Researcher: The target is an HTH luxR-type domain-containing protein from unclassified Candidatus Gastranaerophilales, possibly just one domain of it.

Target sequence: MLGHEITNVKRENSKSILTGRELEYLSLASIGCENKMIGTILTVSKATVKKTFETVFVKLHARNRAHAVTIAFVHNILSEEIIRNITDKYSEKLQKYFYQD

Starting minibinder sequence: SERKILLAAAVAIYSYLLGGNVEEAKKVAREALRLLGSPEKEPKYDKYVDEFFEEYEKVKKEEGKLPIFSFVYDKLEEAVEKAQNQ

A model of the two together, with the target as the first chain:
């Protein structure tokens, strides 16, 4: 990846480019997962989930989770492709956690 | 844009379906058709929503698990396209 290509995207989306892990946390948040659930789905500690969102909020200049999700959606940080890839990847765990019909 | 409306609706629909809230999911689908479809097709919007959710229920029954997000997105997109085309 050339820095010039990243610079162009960075210029459009300012200074907040999320990592793949950060995108997973935020995507799960966008569909309604709370920290406990995100920790279960991603097999990470509650402390890691909290720390990751604090980093995401700084990167996106977000005041809270709802604001972060909105920012990411508007700026195509949470795009169709990102949401498809992540939610499909965790579909069985999401279903197991939410749905027992 | 239309793509963002479609994506937002699909996320909301999927979130409701994860929670077992099928009627709320249908309301979102109907609203998506209201926002994205042509007015001349409006008398058929309920039919398109019903067809979407009949296929959802069929796949859910056949597979014994909820359809994935991509299935939900693709079927909503199909319903919107019916609402836009002749």
């Amino acid at each position: 990846m050339l820095g010039h290509e990243i610079t162009n995207v960075k210029r459009e989306n300012s200074k907040s480019i999320l990592t793949g892990r950060e995108l997973e946390y935020l995507s799960l948040a966008s569909i309604g997962c709370e920290n406990k659930m995100i920790g279960t789905i991603l097999t990470v500690s509650k402390a890691t989930v909290k720390k990751t969102f604090e980093t995401v909020f700084v990167k996106l200049h977000a005041r809270n989770r709802a604001h972060a999700v909105t920012i990411a959606f508007v700026h195509n940080i949470l795009s169709e492709e990102i949401i498809r890839n992540i939610t499909d990847k965790y579909s069985e765990k999401l279903q197991k956690y939410f749905y027992q019909d | 844009s239309e793509r963002k409306i479609l994506l937002a609706a699909a996320v909301a629909i999927y979130s409701y379906l994860l929670g077992g809230n099928v009627e709320e999911a249908k309301k979102v689908a109907r609203e998506a058709l209201r926002l994205l479809g042509s007015p001349e097709k409006e008398p058929k919007y309920d039919k398109y929503v019903d067809e979407f959710f009949e296929e959802y229920e069929k796949v859910k029954k056949e597979e014994g698990k909820l359809p994935i997000f991509s299935f939900v997105y693709d079927k909503l997109e199909e319903a919107v396209e019916k609402a836009q085309n002749q």

Modeller: All structures and binding effects discussed here are inferred by computation, not observed in experiments.

Researcher: What does the binder's G to R at position 19 do?

Modeller: It is predicted to bind more tightly, and becomes the current lead. Glycine, in helix 1, has no lasting target contact, whereas arginine lies against the target's F98. Its long side chain probably covers aromatic surface that glycine cannot reach.

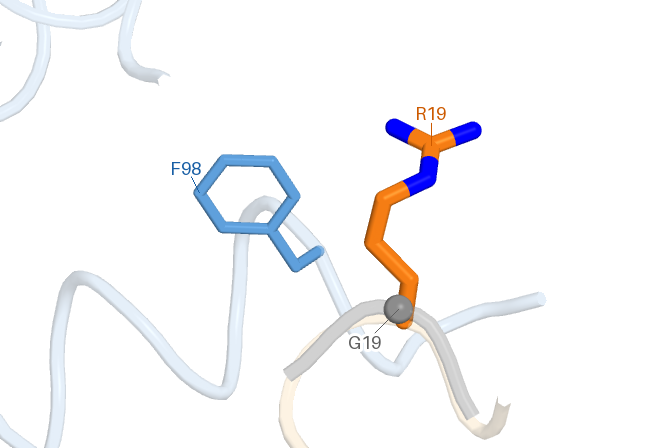
G to R at position 19 beside F98, with the old side chain gray, the new one orange and target residues blue. Here and below, any dashes link polar atoms that lie close in one sampled model; the discussion ignores those that don't recur across predictions.

Researcher: Next, L to M at position 66?

Modeller: The predicted effect is neutral, so leucine stays. This loop residue keeps its backbone hydrogen bond and packing with the target's Q95, but loses contact with Y99. That contact seems dispensable.

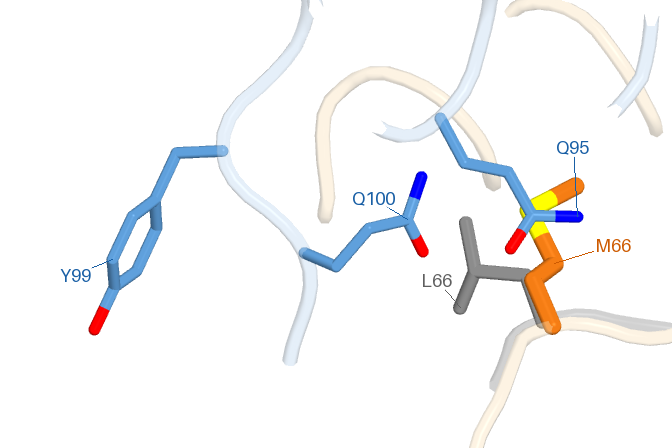
L to M at position 66, with the target's Q95, Y99 and Q100.

Researcher: How about F to L at position 69 with S to A at position 70?

Modeller: The pair is far inferior by the score and is dropped. No reliable complex emerges. In the current lead's helix 4, F69 rests on the target's I83, R84 and T87, while S70 hydrogen-bonds to R84 and D88. Losing either the ring or the hydroxyl could be responsible.

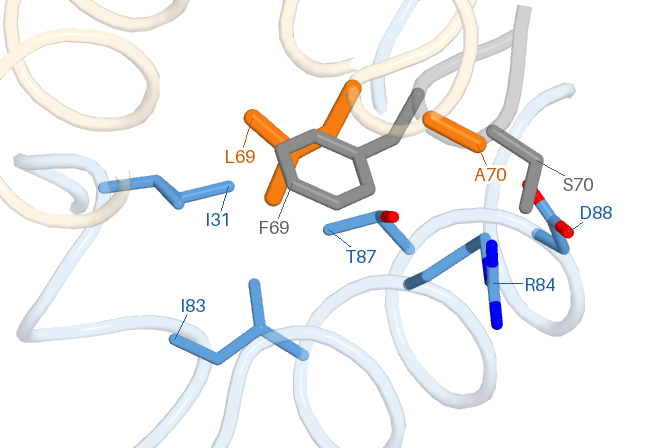
F to L at position 69 and S to A at position 70, with the target's I31, I83, R84, T87 and D88.

Researcher: And Y to R at position 14?

Modeller: It is much less likely to bind, by the model, so tyrosine remains. Y14, in helix 1, packs against the target's I31, and the variant cannot be placed with confidence. A flexible, charged chain is presumably a poor substitute for a ring beside isoleucine.

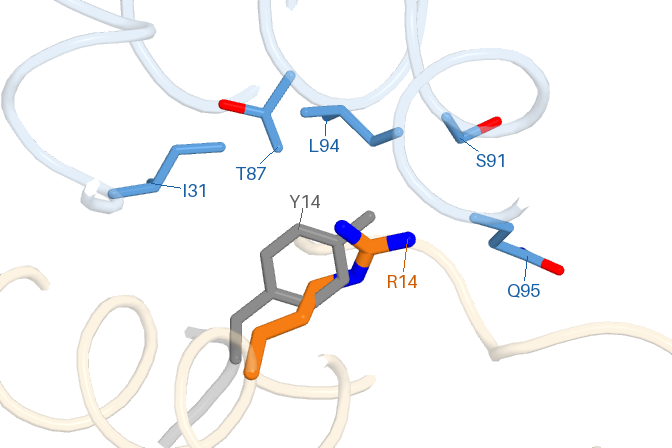
Y to R at position 14, overlaid on the earlier pose, with the target's I31, T87, S91, L94 and Q95.

Researcher: What follows from L to E at position 7?

Modeller: The predicted effect is strongly negative, and the mutation is discarded. From helix 1, leucine touches the target's F73, S79, E80 and I83. Glutamate gains a hydrogen bond to the E80 backbone but loses F73 and I83. It likely suffers from bringing charge to a hydrophobic patch, next to another acid.

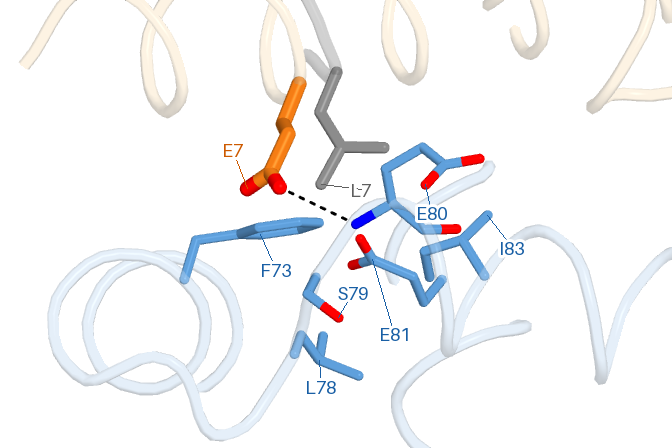
L to E at position 7, with the target's F73, S79, E80 and I83.

Researcher: What about L to Y at position 7 with L to T at position 66?

Modeller: This variant is predicted to bind far more weakly, leaving the current lead in place. There is no trustworthy pose to inspect. Tyrosine may crowd the site between the target's F73 and I83, or threonine may disturb the loop beside Q95; this round cannot distinguish them.

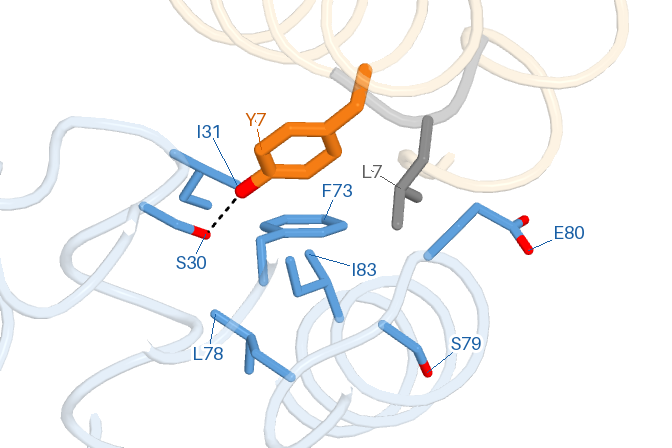
L to Y at position 7, with the target's F73, E80 and I83.

Researcher: And L to P at position 7 with L to Q at position 17?

Modeller: By the score it is greatly inferior, and neither is kept. P7 touches only the target's E80, and the binder's R3 loses its salt bridge to that residue. Position 17 has no regular target contact either way. Proline plausibly distorts helix 1, though glutamine could also affect the fold.

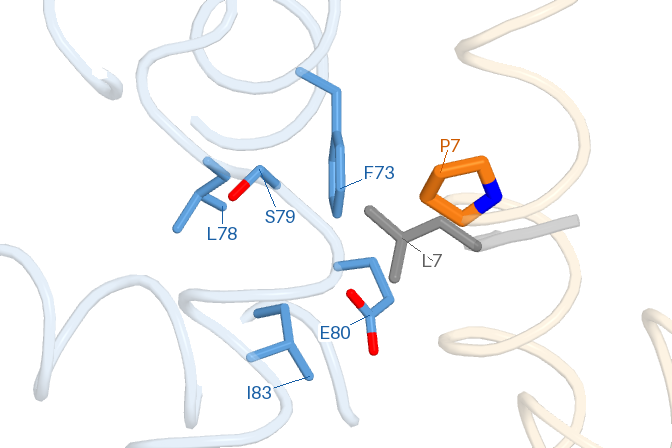
L to P at position 7, with the target's F73, E80 and I83.

Researcher: How do K to L at position 4 and Y to I at position 73 fare together?

Modeller: The design is more likely to bind, by the model, and both enter the current lead. In helix 1, position 4 trades a hydrogen bond to the target's V74 backbone for packing on its F73. In helix 4, the binder's I73 still touches the target's E80, but lacks tyrosine's hydrogen bond to it and contact with R84. Leucine against an aromatic ring is a plausible gain, but neither mutation can be credited alone.

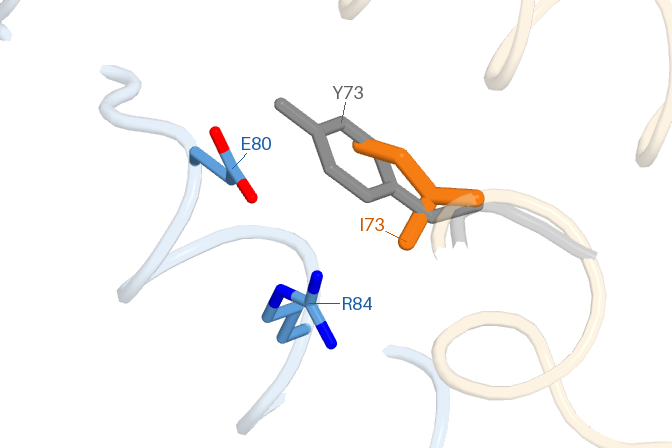
Y to I at binder position 73, with the target's E80 and R84.

Researcher: Now L to I at position 18 with R to Y at position 19?

Modeller: The predicted effect is negative, so both are set aside. L18, in helix 1, reaches the target's L94, Q95 and F98; isoleucine reaches only F98. In the current lead, R19 also hydrogen-bonds to the backbone of the target's I31 and G32. Tyrosine keeps the G32 bond and F98 packing but loses the I31 bond. Either loss could matter.

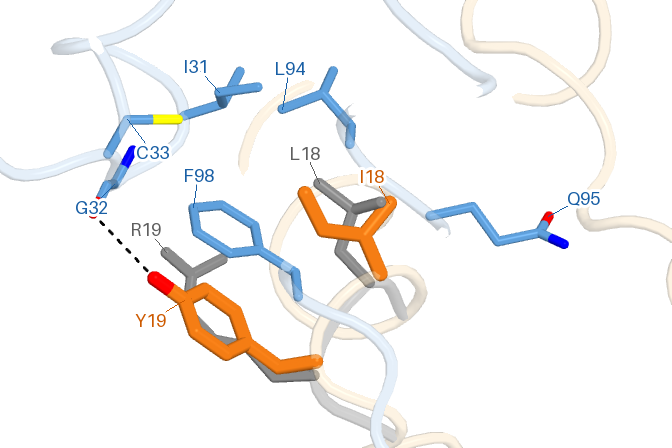
L to I at position 18 and R to Y at position 19, with the target's I31, G32, L94, Q95 and F98.

Researcher: What of L to F at position 18 with L to M at position 66?

Modeller: Much weaker binding is predicted, and the current lead stands. F18 retains the target's L94 and F98 but loses Q95, while M66 keeps leucine's contacts. Since methionine alone was neutral earlier, suspicion falls on phenylalanine, which may be too bulky here.

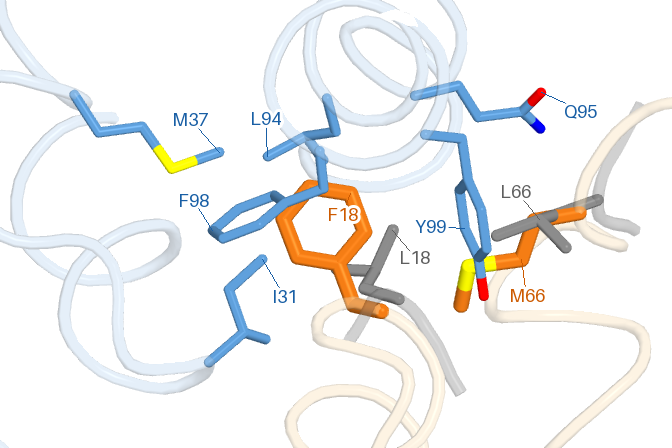
L to F at position 18 and L to M at position 66, with the target's L94, Q95, F98 and Y99.

Researcher: Does S to L at position 38 change anything?

Modeller: It is about level by the score, so serine stays. Neither side chain makes a persistent target contact from this loop, so the added hydrophobic surface apparently has nothing to cover.

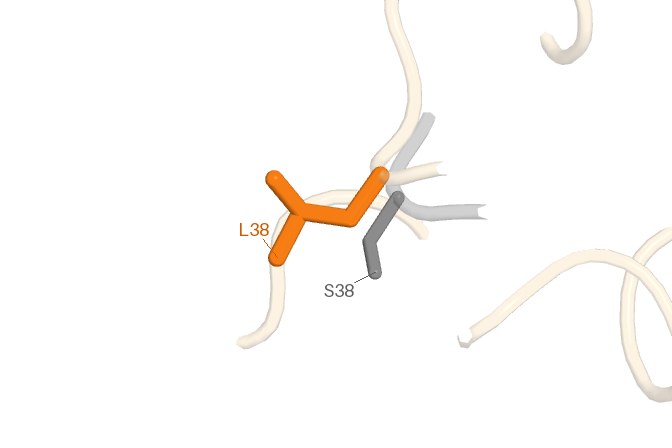
S to L at position 38, with no target residue near enough to draw.

Researcher: And L to R at position 7?

Modeller: By the model, binding is far less likely, and leucine is retained. Arginine keeps the packing on the target's F73, E80 and I83, adding a salt bridge to E80 and hydrogen bonds to N76 and the F73 and L78 backbones. Elsewhere, the binder's F69 loses the target's T87, and K60 loses its bond to Y99. The new bonds may not repay the cost of partly burying a large charged group.

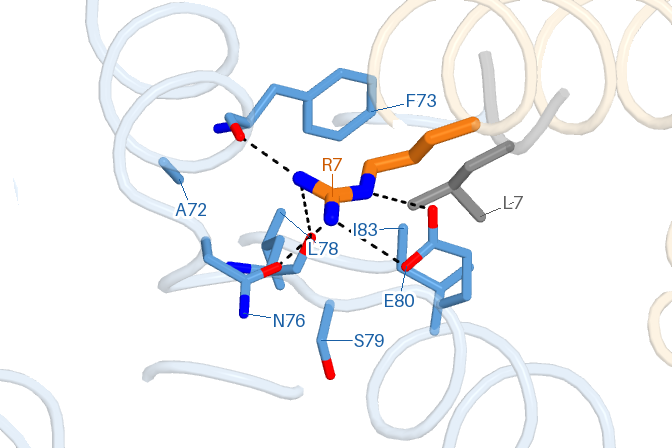
L to R at position 7, with the target's F73, N76, L78, E80 and I83.

Researcher: What happens with R to E at position 3?

Modeller: Predicted binding is essentially unchanged, and arginine stays. The mutation removes helix 1's salt bridge with the target's E80, and glutamate finds no stable partner. That bridge probably contributes little.

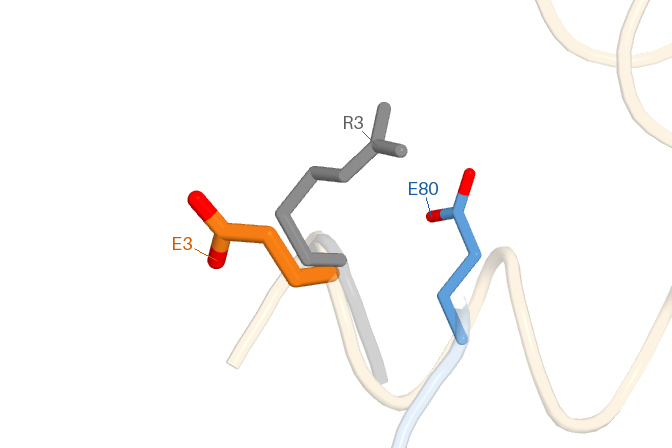
R to E at position 3, with the target's E80.

Researcher: How about L to K at position 4 with I to T at position 68?

Modeller: The result is inferior by the score and is not adopted. Lysine regains the bond to the target's V74 backbone but gives up F73. In the loop, T68 touches the target's D88 just as isoleucine does. The binder's F69 also loses T87, and its R3 sits near the target's like-charged R84. This fits a preference for leucine at position 4, though threonine may share responsibility.

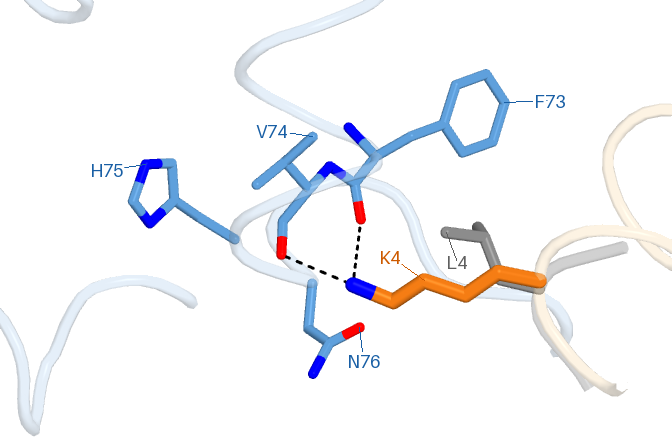
L to K at position 4, with the target's F73 and V74.

Researcher: And V to F at position 11?

Modeller: Its predicted effect is heavily negative, so valine remains. Valine, in helix 1, touches the target's I31. Phenylalanine also reaches C33, M37 and L94, but the binder shifts: L7 leaves the target's F73, Y14 leaves I31, and S15 loses its bond to the I31 backbone. The ring seems too large for the original fit.

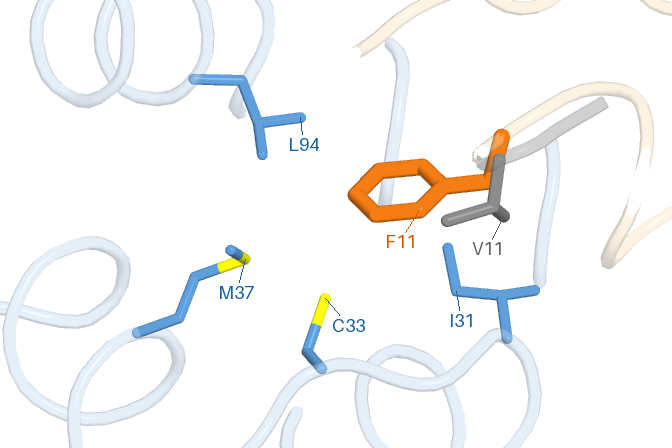
V to F at position 11, with the old binder overlaid on the new pose and the target's I31, C33, M37 and L94.

Researcher: What does A to L at position 8 do?

Modeller: Tighter binding is predicted, making this the current lead. Alanine has no sustained target contact, whereas leucine reaches the target's F73 from helix 1. It likely extends the hydrophobic cover that L4 and L7 give that ring.

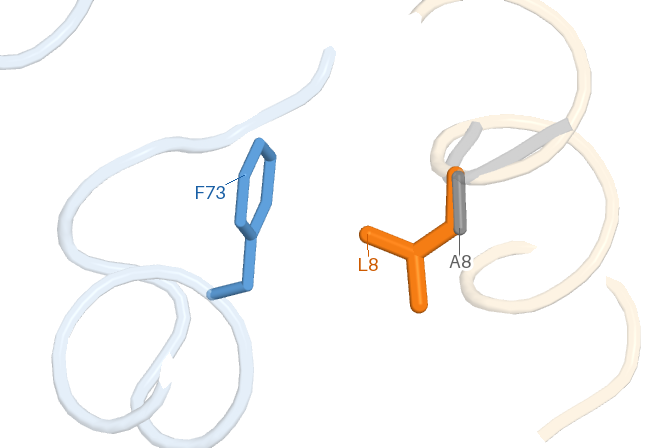
A to L at position 8, with the target's F73.

Researcher: And L to Y at position 7 on its own?

Modeller: It is far inferior by the score, and leucine stays. Tyrosine keeps the target's F73 and E80 and hydrogen-bonds to N76, but loses I83, while the binder's F69 loses T87. As with the other substitutions here, leucine's compact, nonpolar shape appears hard to replace.

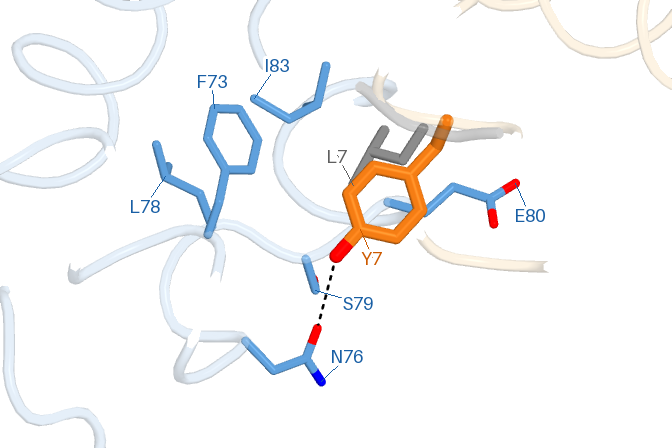
L to Y at position 7, with the target's F73, N76, E80 and I83.

Researcher: What about L to K at position 66?

Modeller: It is about as likely to bind, by the model, so the current lead holds. Lysine preserves both the backbone hydrogen bond and the packing with the target's Q95. As with methionine, a long side chain seems sufficient.

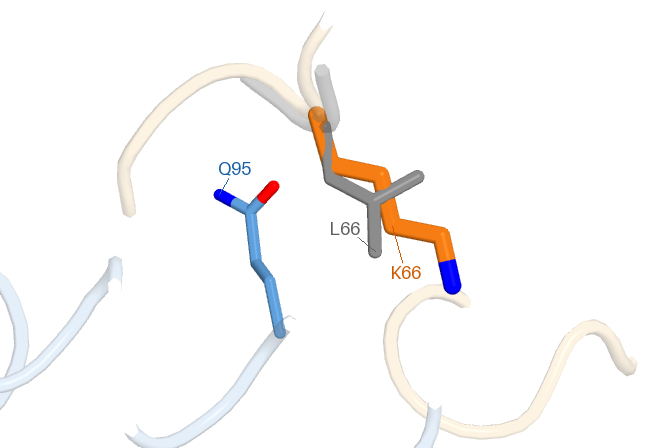
L to K at position 66, with the target's Q95.

Researcher: Which design is best overall?

Modeller: The current lead, carrying L4, L8, R19 and I73. It is predicted to bind far more tightly than the start, with a confidently modelled interface.

Final sequence: SERLILLLAAVAIYSYLLRGNVEEAKKVAREALRLLGSPEKEPKYDKYVDEFFEEYEKVKKEEGKLPIFSFVIDKLEEAVEKAQNQ

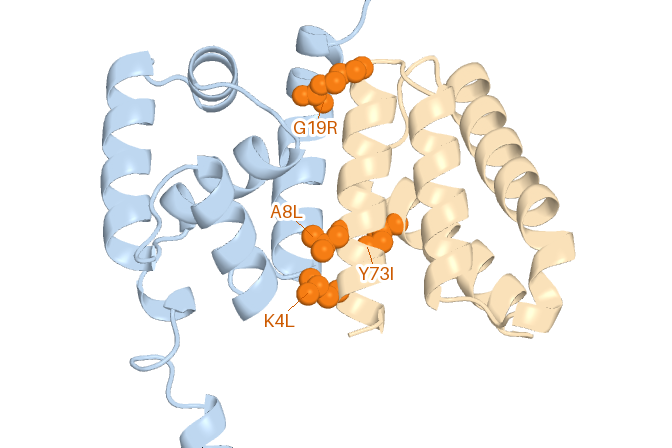
The final complex, with the target pale blue, the binder pale orange and side chains that differ from the start as orange spheres.

Researcher: So what does this target want from a binder?

Modeller: The predictions favor aliphatic side chains around the target's F73: leucines at binder positions 4, 7 and 8, and a small valine at 11. Further along helix 1, they favor aromatic Y14 against the target's I31, L18 against L94 and F98, and R19 reaching F98 and nearby backbone. In helix 4, they favor keeping the ring of F69 on the target's I83 and T87 and the hydroxyl of S70 beside R84 and D88, although these two were only changed together.

Binder positions 3, 38 and 66 tolerate the single substitutions tried. The predictions disfavor charge or an aromatic ring at 7, probably proline there too, arginine at 14, and extra bulk at 11 and probably 18. Added contacts appear useful only when they leave the existing fit intact.